# Side-chain edits at the interface of a nanobody and a PhnA family protein

The target was a PhnA family protein from the Terrabacteria group, possibly a single domain of it: MDVRDANGNPLTDGDSVTVIKDLKVKGASGAIKQGTKVKNIRLVEGDHNIDCKVDGFGPMKLKSEFVKKL

The starting binder was a 123-residue nanobody (VHH): QVQLQESGGGLVQAGGSLRLSCTTSGLTPRTTSLSWFRQAPGEEREFVGAISLSGGRTDYADSVKGRFTISRDNAKNTFYLQMNSLKTEDTAVYYCAALEWEPSSDPTLKYYWGQGTQVTVSS

Computed backbone of the complex, before any changes:
Amino acid sequence: MDVRDANGNPLTDGDSVTVIKDLKVKGASGAIKQGTKVKNIRLVEGDHNIDCKVDGFGPMKLKSEFVKKL
Amino acid sequence: QVQLQESGGGLVQAGGSLRLSCTTSGLTPRTTSLSWFRQAPGEEREFVGAISLSGGRTDYADSVKGRFTISRDNAKNTFYLQMNSLKTEDTAVYYCAALEWEPSSDPTLKYYWGQGTQVTVSS
């Protein structure tokens, strides 16, 4: 599984990333803001390939194209 | 579209246990997590805990850590909130929710909510 961040850098389990743009959240809280740090990611199969925890929102899956490796 | 229905609420004595169920339908590959929230009268809805659909990762509010556990039964399209060592402060309407990516050009997530189940903890 070859997963790369928005800049083309390879990602691996345990990496830390930052969100590169605001992600809107409807039906409850506000947005996941650009620059939000996300630690200890896990790569998974599928379009939403980053299993992680986001402070204030809990566990979720993100797309690697919306993050950059720290 | 995602639909959720809670069950298992009721009256329980402080120190007791109760298990809530949330039956889900219409989950898609865009669904990222399943969550429990609660709301006491006159208060805002409060995060209780959540589970990731792919990794099995869980997260819990500090007020319930060590007492509440989330689990899933994929064969039954159901996830659970096991509540142990209940306190009167746990009295609330409990909601299950699903967080899903919307299919749009802007990256947008949306919560879908159940209708709620009442949990009342008496002393």

The site comprised the target's strand residues K24 to K26 and F57 to L62, together with nearby residues including L23, H48, K53 and helical F66. The binder's CDR3 paired with the first of these strands through backbone hydrogen bonds, while CDR1 and CDR2 lay against the second. Numbering is sequential along each chain and follows no antibody scheme.

All structures and outcomes described here were computed, through prediction and assessment of the interface, and none was measured. Each step edited the running best and was compared with it.

## 1. S54K

In CDR2, S54 rested against the target's V44 and K61. With S54K the design ranked about the same, and the edit was not kept. The lysine only grazed target E45 and K61, so its length and charge apparently added little.

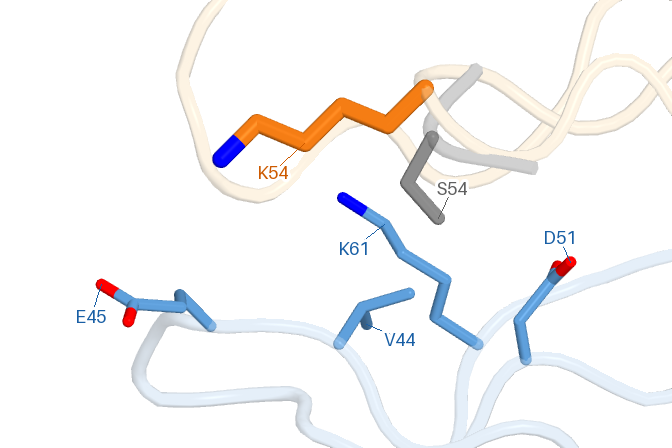
S54K beside target V44, E45, D51 and K61, with the old side chain gray, the new one orange and target residues blue. Only one of the repeated predictions is pictured each time, with dashes for its possible hydrogen bonds; only those that persist from model to model count as bonds in the text.

## 2. S52R + D59S

Within CDR2, S52 hydrogen-bonded to target D51 and touched P59, while D59 formed a salt bridge with target K53. The double edit ranked far worse and was discarded. No reliable binding pose emerged. Crowding by arginine or loss of the salt bridge could have been responsible.

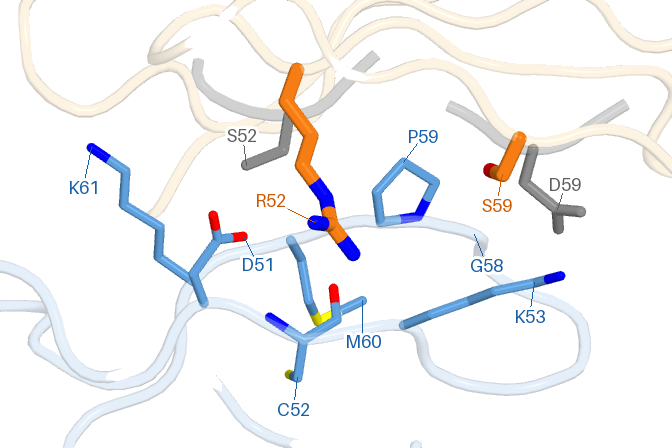
S52R + D59S near target D51, K53 and P59.

## 3. I51Y + T108P

The binder's I51 in CDR2 scarcely reached target P59, and T108 in CDR3 lay against target K24 and K26. The modelled interaction got weaker, so neither edit was retained. Y51 remained peripheral, while P108 touched target L23 and K24. The binder's E102 lost its salt bridge to target K26 and P107 lost packing, suggesting that the added proline distorted CDR3, although its effect was not isolated.

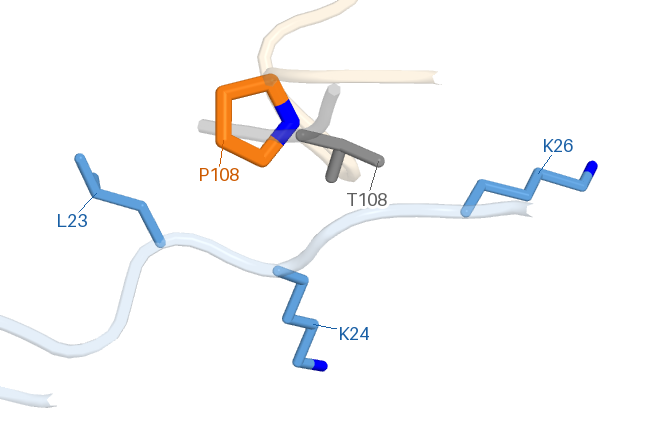
T108P beside target L23, K24 and K26.

## 4. S33M

S33 in CDR1 hydrogen-bonded to the backbone of target P59. The methionine variant ranked lower and was set aside. M33 packed against target G58 and P59 without that bond, and the nonpolar contact was probably a poor substitute beside an exposed backbone.

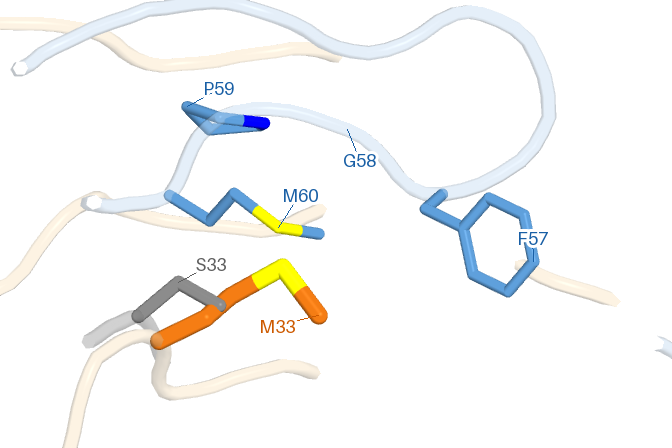
S33M beside target F57, G58, P59 and M60.

## 5. Y111L

Y111 in CDR3 covered target V25, G27 and A28 and paired with the K26 backbone. Y111L was predicted to bind more weakly and was dropped. Leucine preserved the backbone pairing but lost the packing, which suggested that this surface needed the reach of a broad ring.

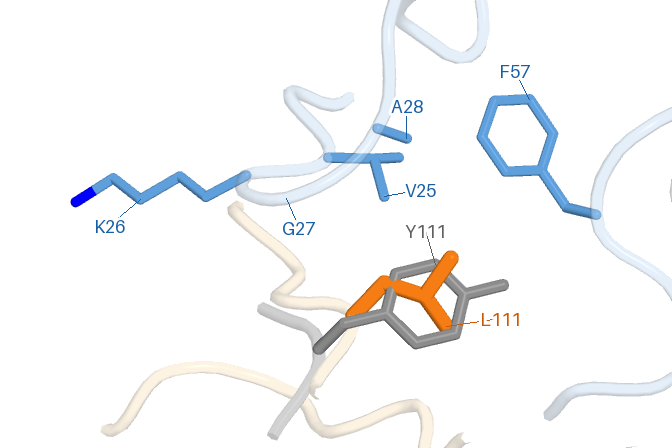
Y111L beside target V25, K26, G27 and A28.

## 6. R57S + P107F

R57 in CDR2 bonded to the target's N40 backbone and leaned on K53. P107 in CDR3 touched target K21, L23 and F66 and paired with the K24 backbone. Together the edits ranked better and entered the running best.

F107 kept the proline's partners, while S57 made only glancing contact. Elsewhere, framework F47 settled against target G56 to G58, and binder W101 left target F66. A larger hydrophobic face at position 107 plausibly helped, but so might removing an arginine beside the target's positively charged K53.

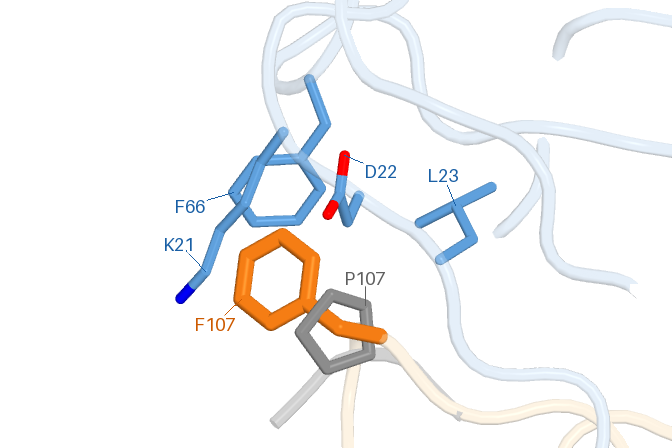
P107F beside target K21, D22, L23 and F66.

## 7. W101Q + F107W

In CDR3, W101 packed against target L23, H48 and L62 and bonded to the K61 backbone, while F107 occupied the neighbouring K21, L23 and F66 patch. This pair ranked far lower and was not carried forward. W107 kept its contacts and added target I20, whereas Q101 held only H48, through packing and a hydrogen bond. Lost hydrophobic burial at position 101 seemed the likelier cause.

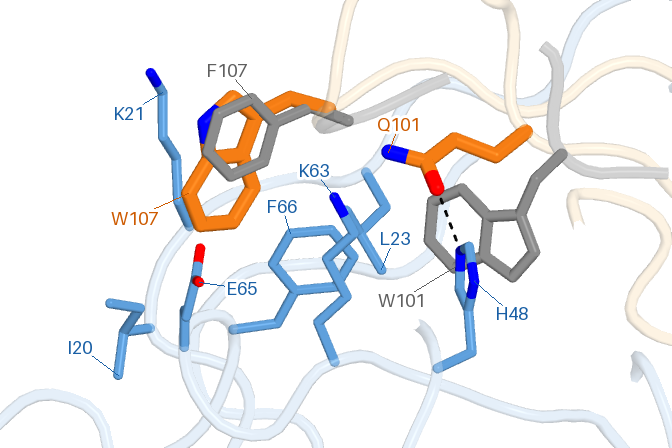
W101Q + F107W among target I20, K21, L23, H48 and F66.

## 8. L109Y

L109 in CDR3 paired with the backbone of target K24 and K26, its side chain touching L23. With tyrosine, the modelled interaction became much stronger, and L109Y joined the running best.

Y109 maintained the pairing, packed among target L23, V25, H48, M60 and F66, and hydrogen-bonded to the K61 backbone. Binder W101 gave up L23, L62 and its own bond to K61, now lying against target D47 and H48. Tyrosine probably suited this pocket because its ring filled the hydrophobic space while its hydroxyl reached a polar backbone group.

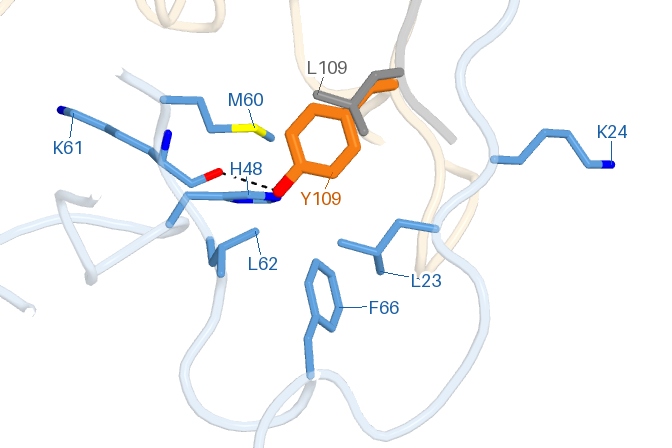
L109Y among target L23, H48, M60, K61 and F66.

## 9. E102D + F107A

The binder's E102 in CDR3 formed a salt bridge with target K26, and F107 now covered target I20, K21, L23 and F66. The variant ranked worse, leaving the running best unchanged. D102 preserved the bridge, but A107 retained only its backbone pairing, and binder Y109 lost touch with target F66. Uncovering the hydrophobic patch was the most plausible explanation.

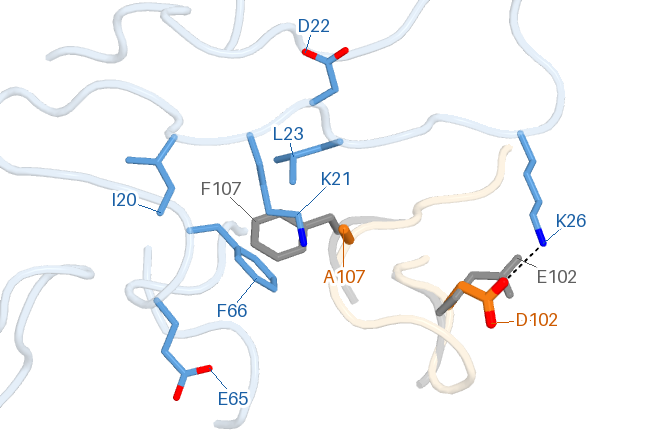
E102D + F107A near target I20, K21, L23, K26 and F66.

## 10. T108V + Y109N

The binder's T108 lay against target K26, and Y109 filled the pocket beside L23 and M60. Predicted binding was much weaker after these edits, and both were abandoned. V108 still touched K26. N109 bonded to the target's K61 backbone but lost the pocket packing, and both it and binder F107 stopped pairing with target K24. The hydrogen bond to K61 apparently could not compensate for the missing ring.

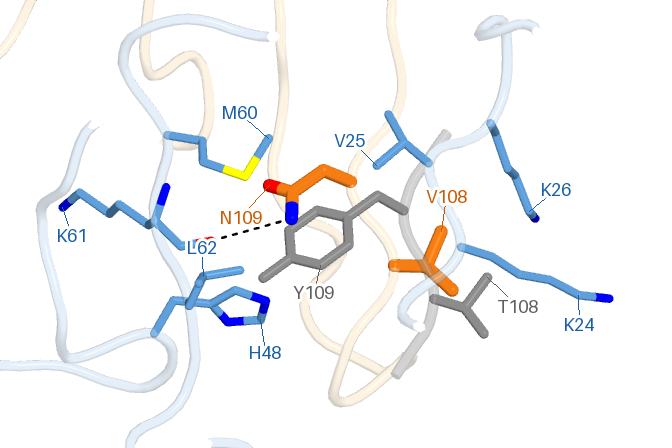
T108V + Y109N near target K24, K26, H48, M60 and K61.

## 11. S33N + E102D

The binder's S33 bonded to the target's P59 backbone, and E102 formed its salt bridge with K26. The design ranked higher, and both edits passed into the running best.

N33 hydrogen-bonded to the backbone of both target F57 and P59, and neighbouring binder T32 gained a bond to the target's K61 backbone. D102 again kept the bridge. The amide's additional bonding offered a likely explanation, although neither edit was tested alone.

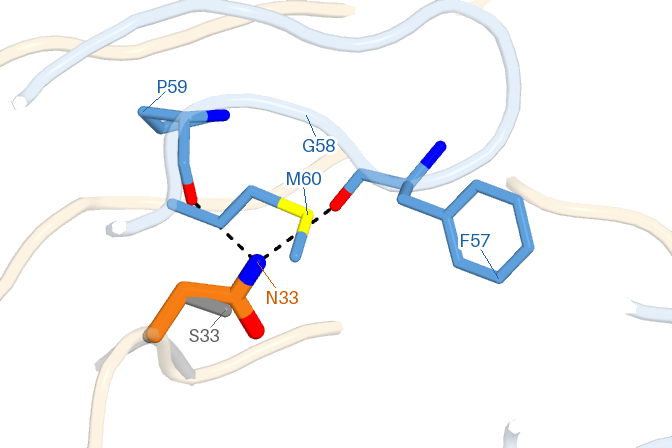
S33N beside target F57, G58, P59 and M60.

## 12. N33I + W101Y

The binder's N33 held the backbone of target F57 and P59, and W101 rested on target D47 and H48. This combination ranked far worse and was discarded. The complex could not be modelled with confidence, so contacts offered no explanation. Like methionine, isoleucine lacks a hydrogen-bonding group to replace that of serine or asparagine, but the smaller ring at position 101 may also have mattered.

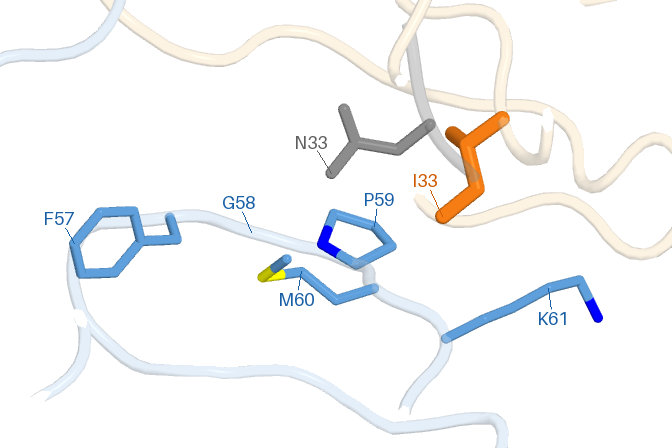
N33I beside target F57, P59 and K61.

## 13. G55N + L99F

G55 in CDR2 had no consistent target contact, and L99 in CDR3 touched target M60. The modelled interaction was essentially unchanged, and the running best stood. N55 bonded to target D51 and F99 extended its packing to target F57, while binder S57 lost contact with target P59. The added contacts brought no evident net benefit.

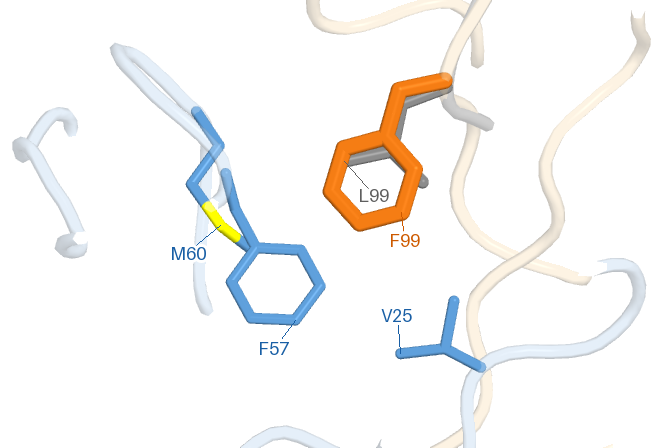
L99F beside target V25, F57 and M60.

## 14. L99M

The binder's L99, lying against target M60, was next edited alone. L99M ranked level with the running best and was not adopted. Methionine reached target F57 as well as M60, as phenylalanine had. The position appeared to tolerate several hydrophobic shapes without rewarding extra reach.

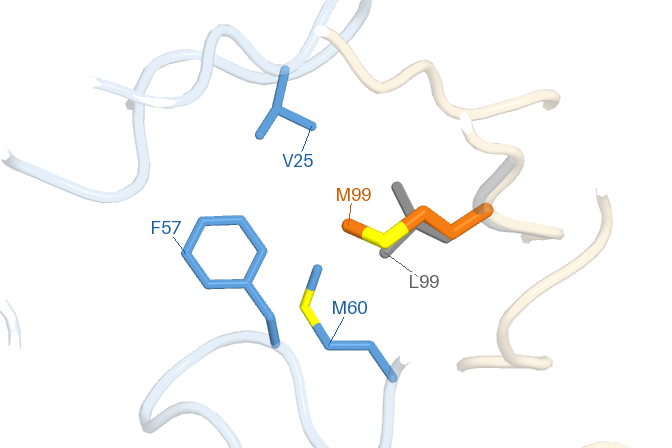
L99M beside target V25, F57 and M60.

## 15. F107L + Y109F

The binder's F107 covered the patch from target I20 to F66, while Y109 packed in the adjacent pocket and bonded to the target's K61 backbone. The variant was predicted to bind more weakly and was not kept. L107 no longer reached I20. F109 stayed in the pocket, touching target V25 and L62, but lost F66 and the bond to K61. The missing hydroxyl, the smaller side chain at position 107, or both could account for the decline.

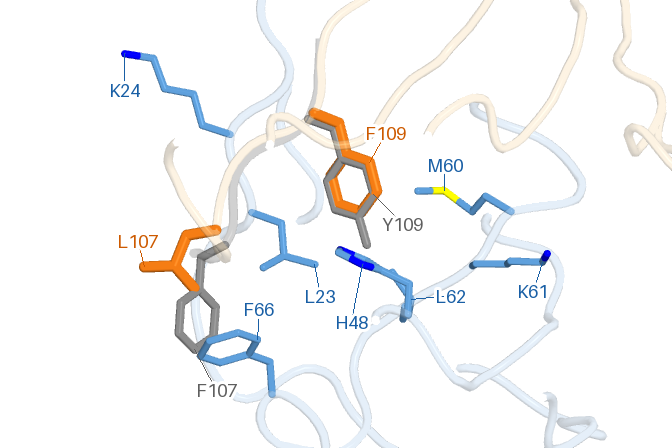
F107L + Y109F among target L23, H48, M60, K61 and F66.

## 16. Y111F

The binder's Y111 now packed against target V25, A28 and F57 and paired with the K26 backbone. Y111F left the ranking about where it was, so tyrosine stayed. Phenylalanine reproduced all these contacts. Taken with the leucine result in step 5, this implied that the ring mattered here and the hydroxyl was dispensable.

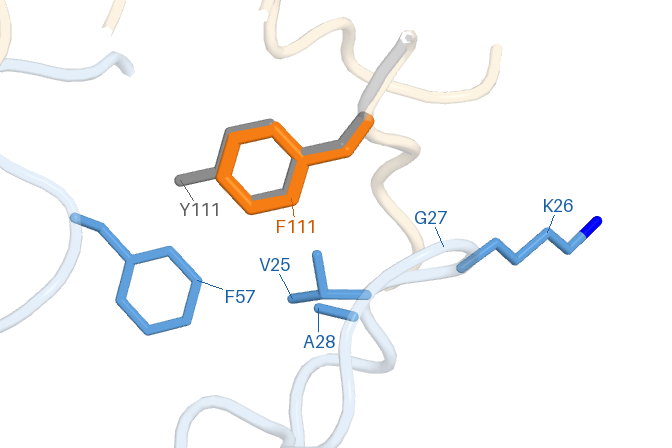
Y111F beside target V25, K26, A28 and F57.

## 17. Y109Q + Y111F

The binder's Y109 occupied the pocket lined by target L23, H48, M60 and F66, and Y111 covered V25, A28 and F57. The modelled interaction got far weaker, and the edits were dropped. F111 kept its contacts. Q109 preserved the backbone pairing but packed only against target V25 and lost the bond to K61, while binder T32 lost its hold on target M60 and K61. Because Y111F alone had been neutral, the loss most likely arose from Y109Q.

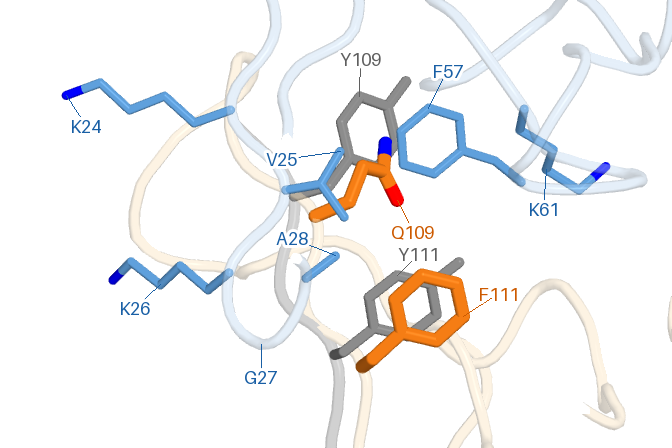
Y109Q + Y111F near target K24, V25, K26, F57 and K61.

## The final design and the target's preferences

The best design overall came from step 11 and carried S33N + R57S + E102D + P107F + L109Y: QVQLQESGGGLVQAGGSLRLSCTTSGLTPRTTNLSWFRQAPGEEREFVGAISLSGGSTDYADSVKGRFTISRDNAKNTFYLQMNSLKTEDTAVYYCAALEWDPSSDFTYKYYWGQGTQVTVSS

It ranked far better than the starting nanobody, and its interface was predicted with confidence.

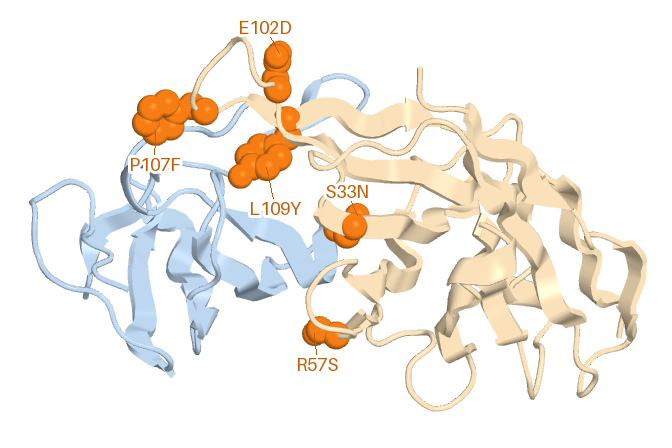
The final complex, with the target pale blue, the binder pale orange and side chains that differ from the start as orange spheres.

The predictions favored a CDR3 that paired with the backbone of target K24 and K26 and presented aromatic side chains at binder positions 107, 109 and 111. Tyrosine at 109 had the clearest support, filling the pocket among target L23, H48, M60 and F66 while bonding to the K61 backbone. Phenylalanine at 107 covered the patch around target I20, L23 and F66, and either tyrosine or phenylalanine served at 111, over target V25, A28 and F57.

Around this core, the favored design had asparagine at binder position 33 to bond with the backbone of target F57 and P59, an acidic residue at 102 facing target K26, and tryptophan at 101 against target H48. Binder positions 54 and 99 tolerated the substitutions tried but gained nothing from them.

The predictions disfavored polar amides at binder position 109, leucine at 111 and nonpolar side chains at 33. On evidence from paired edits alone, they also argued against shrinking 107, replacing W101, introducing proline at 108, and combining arginine at 52 with loss of the binder's D59.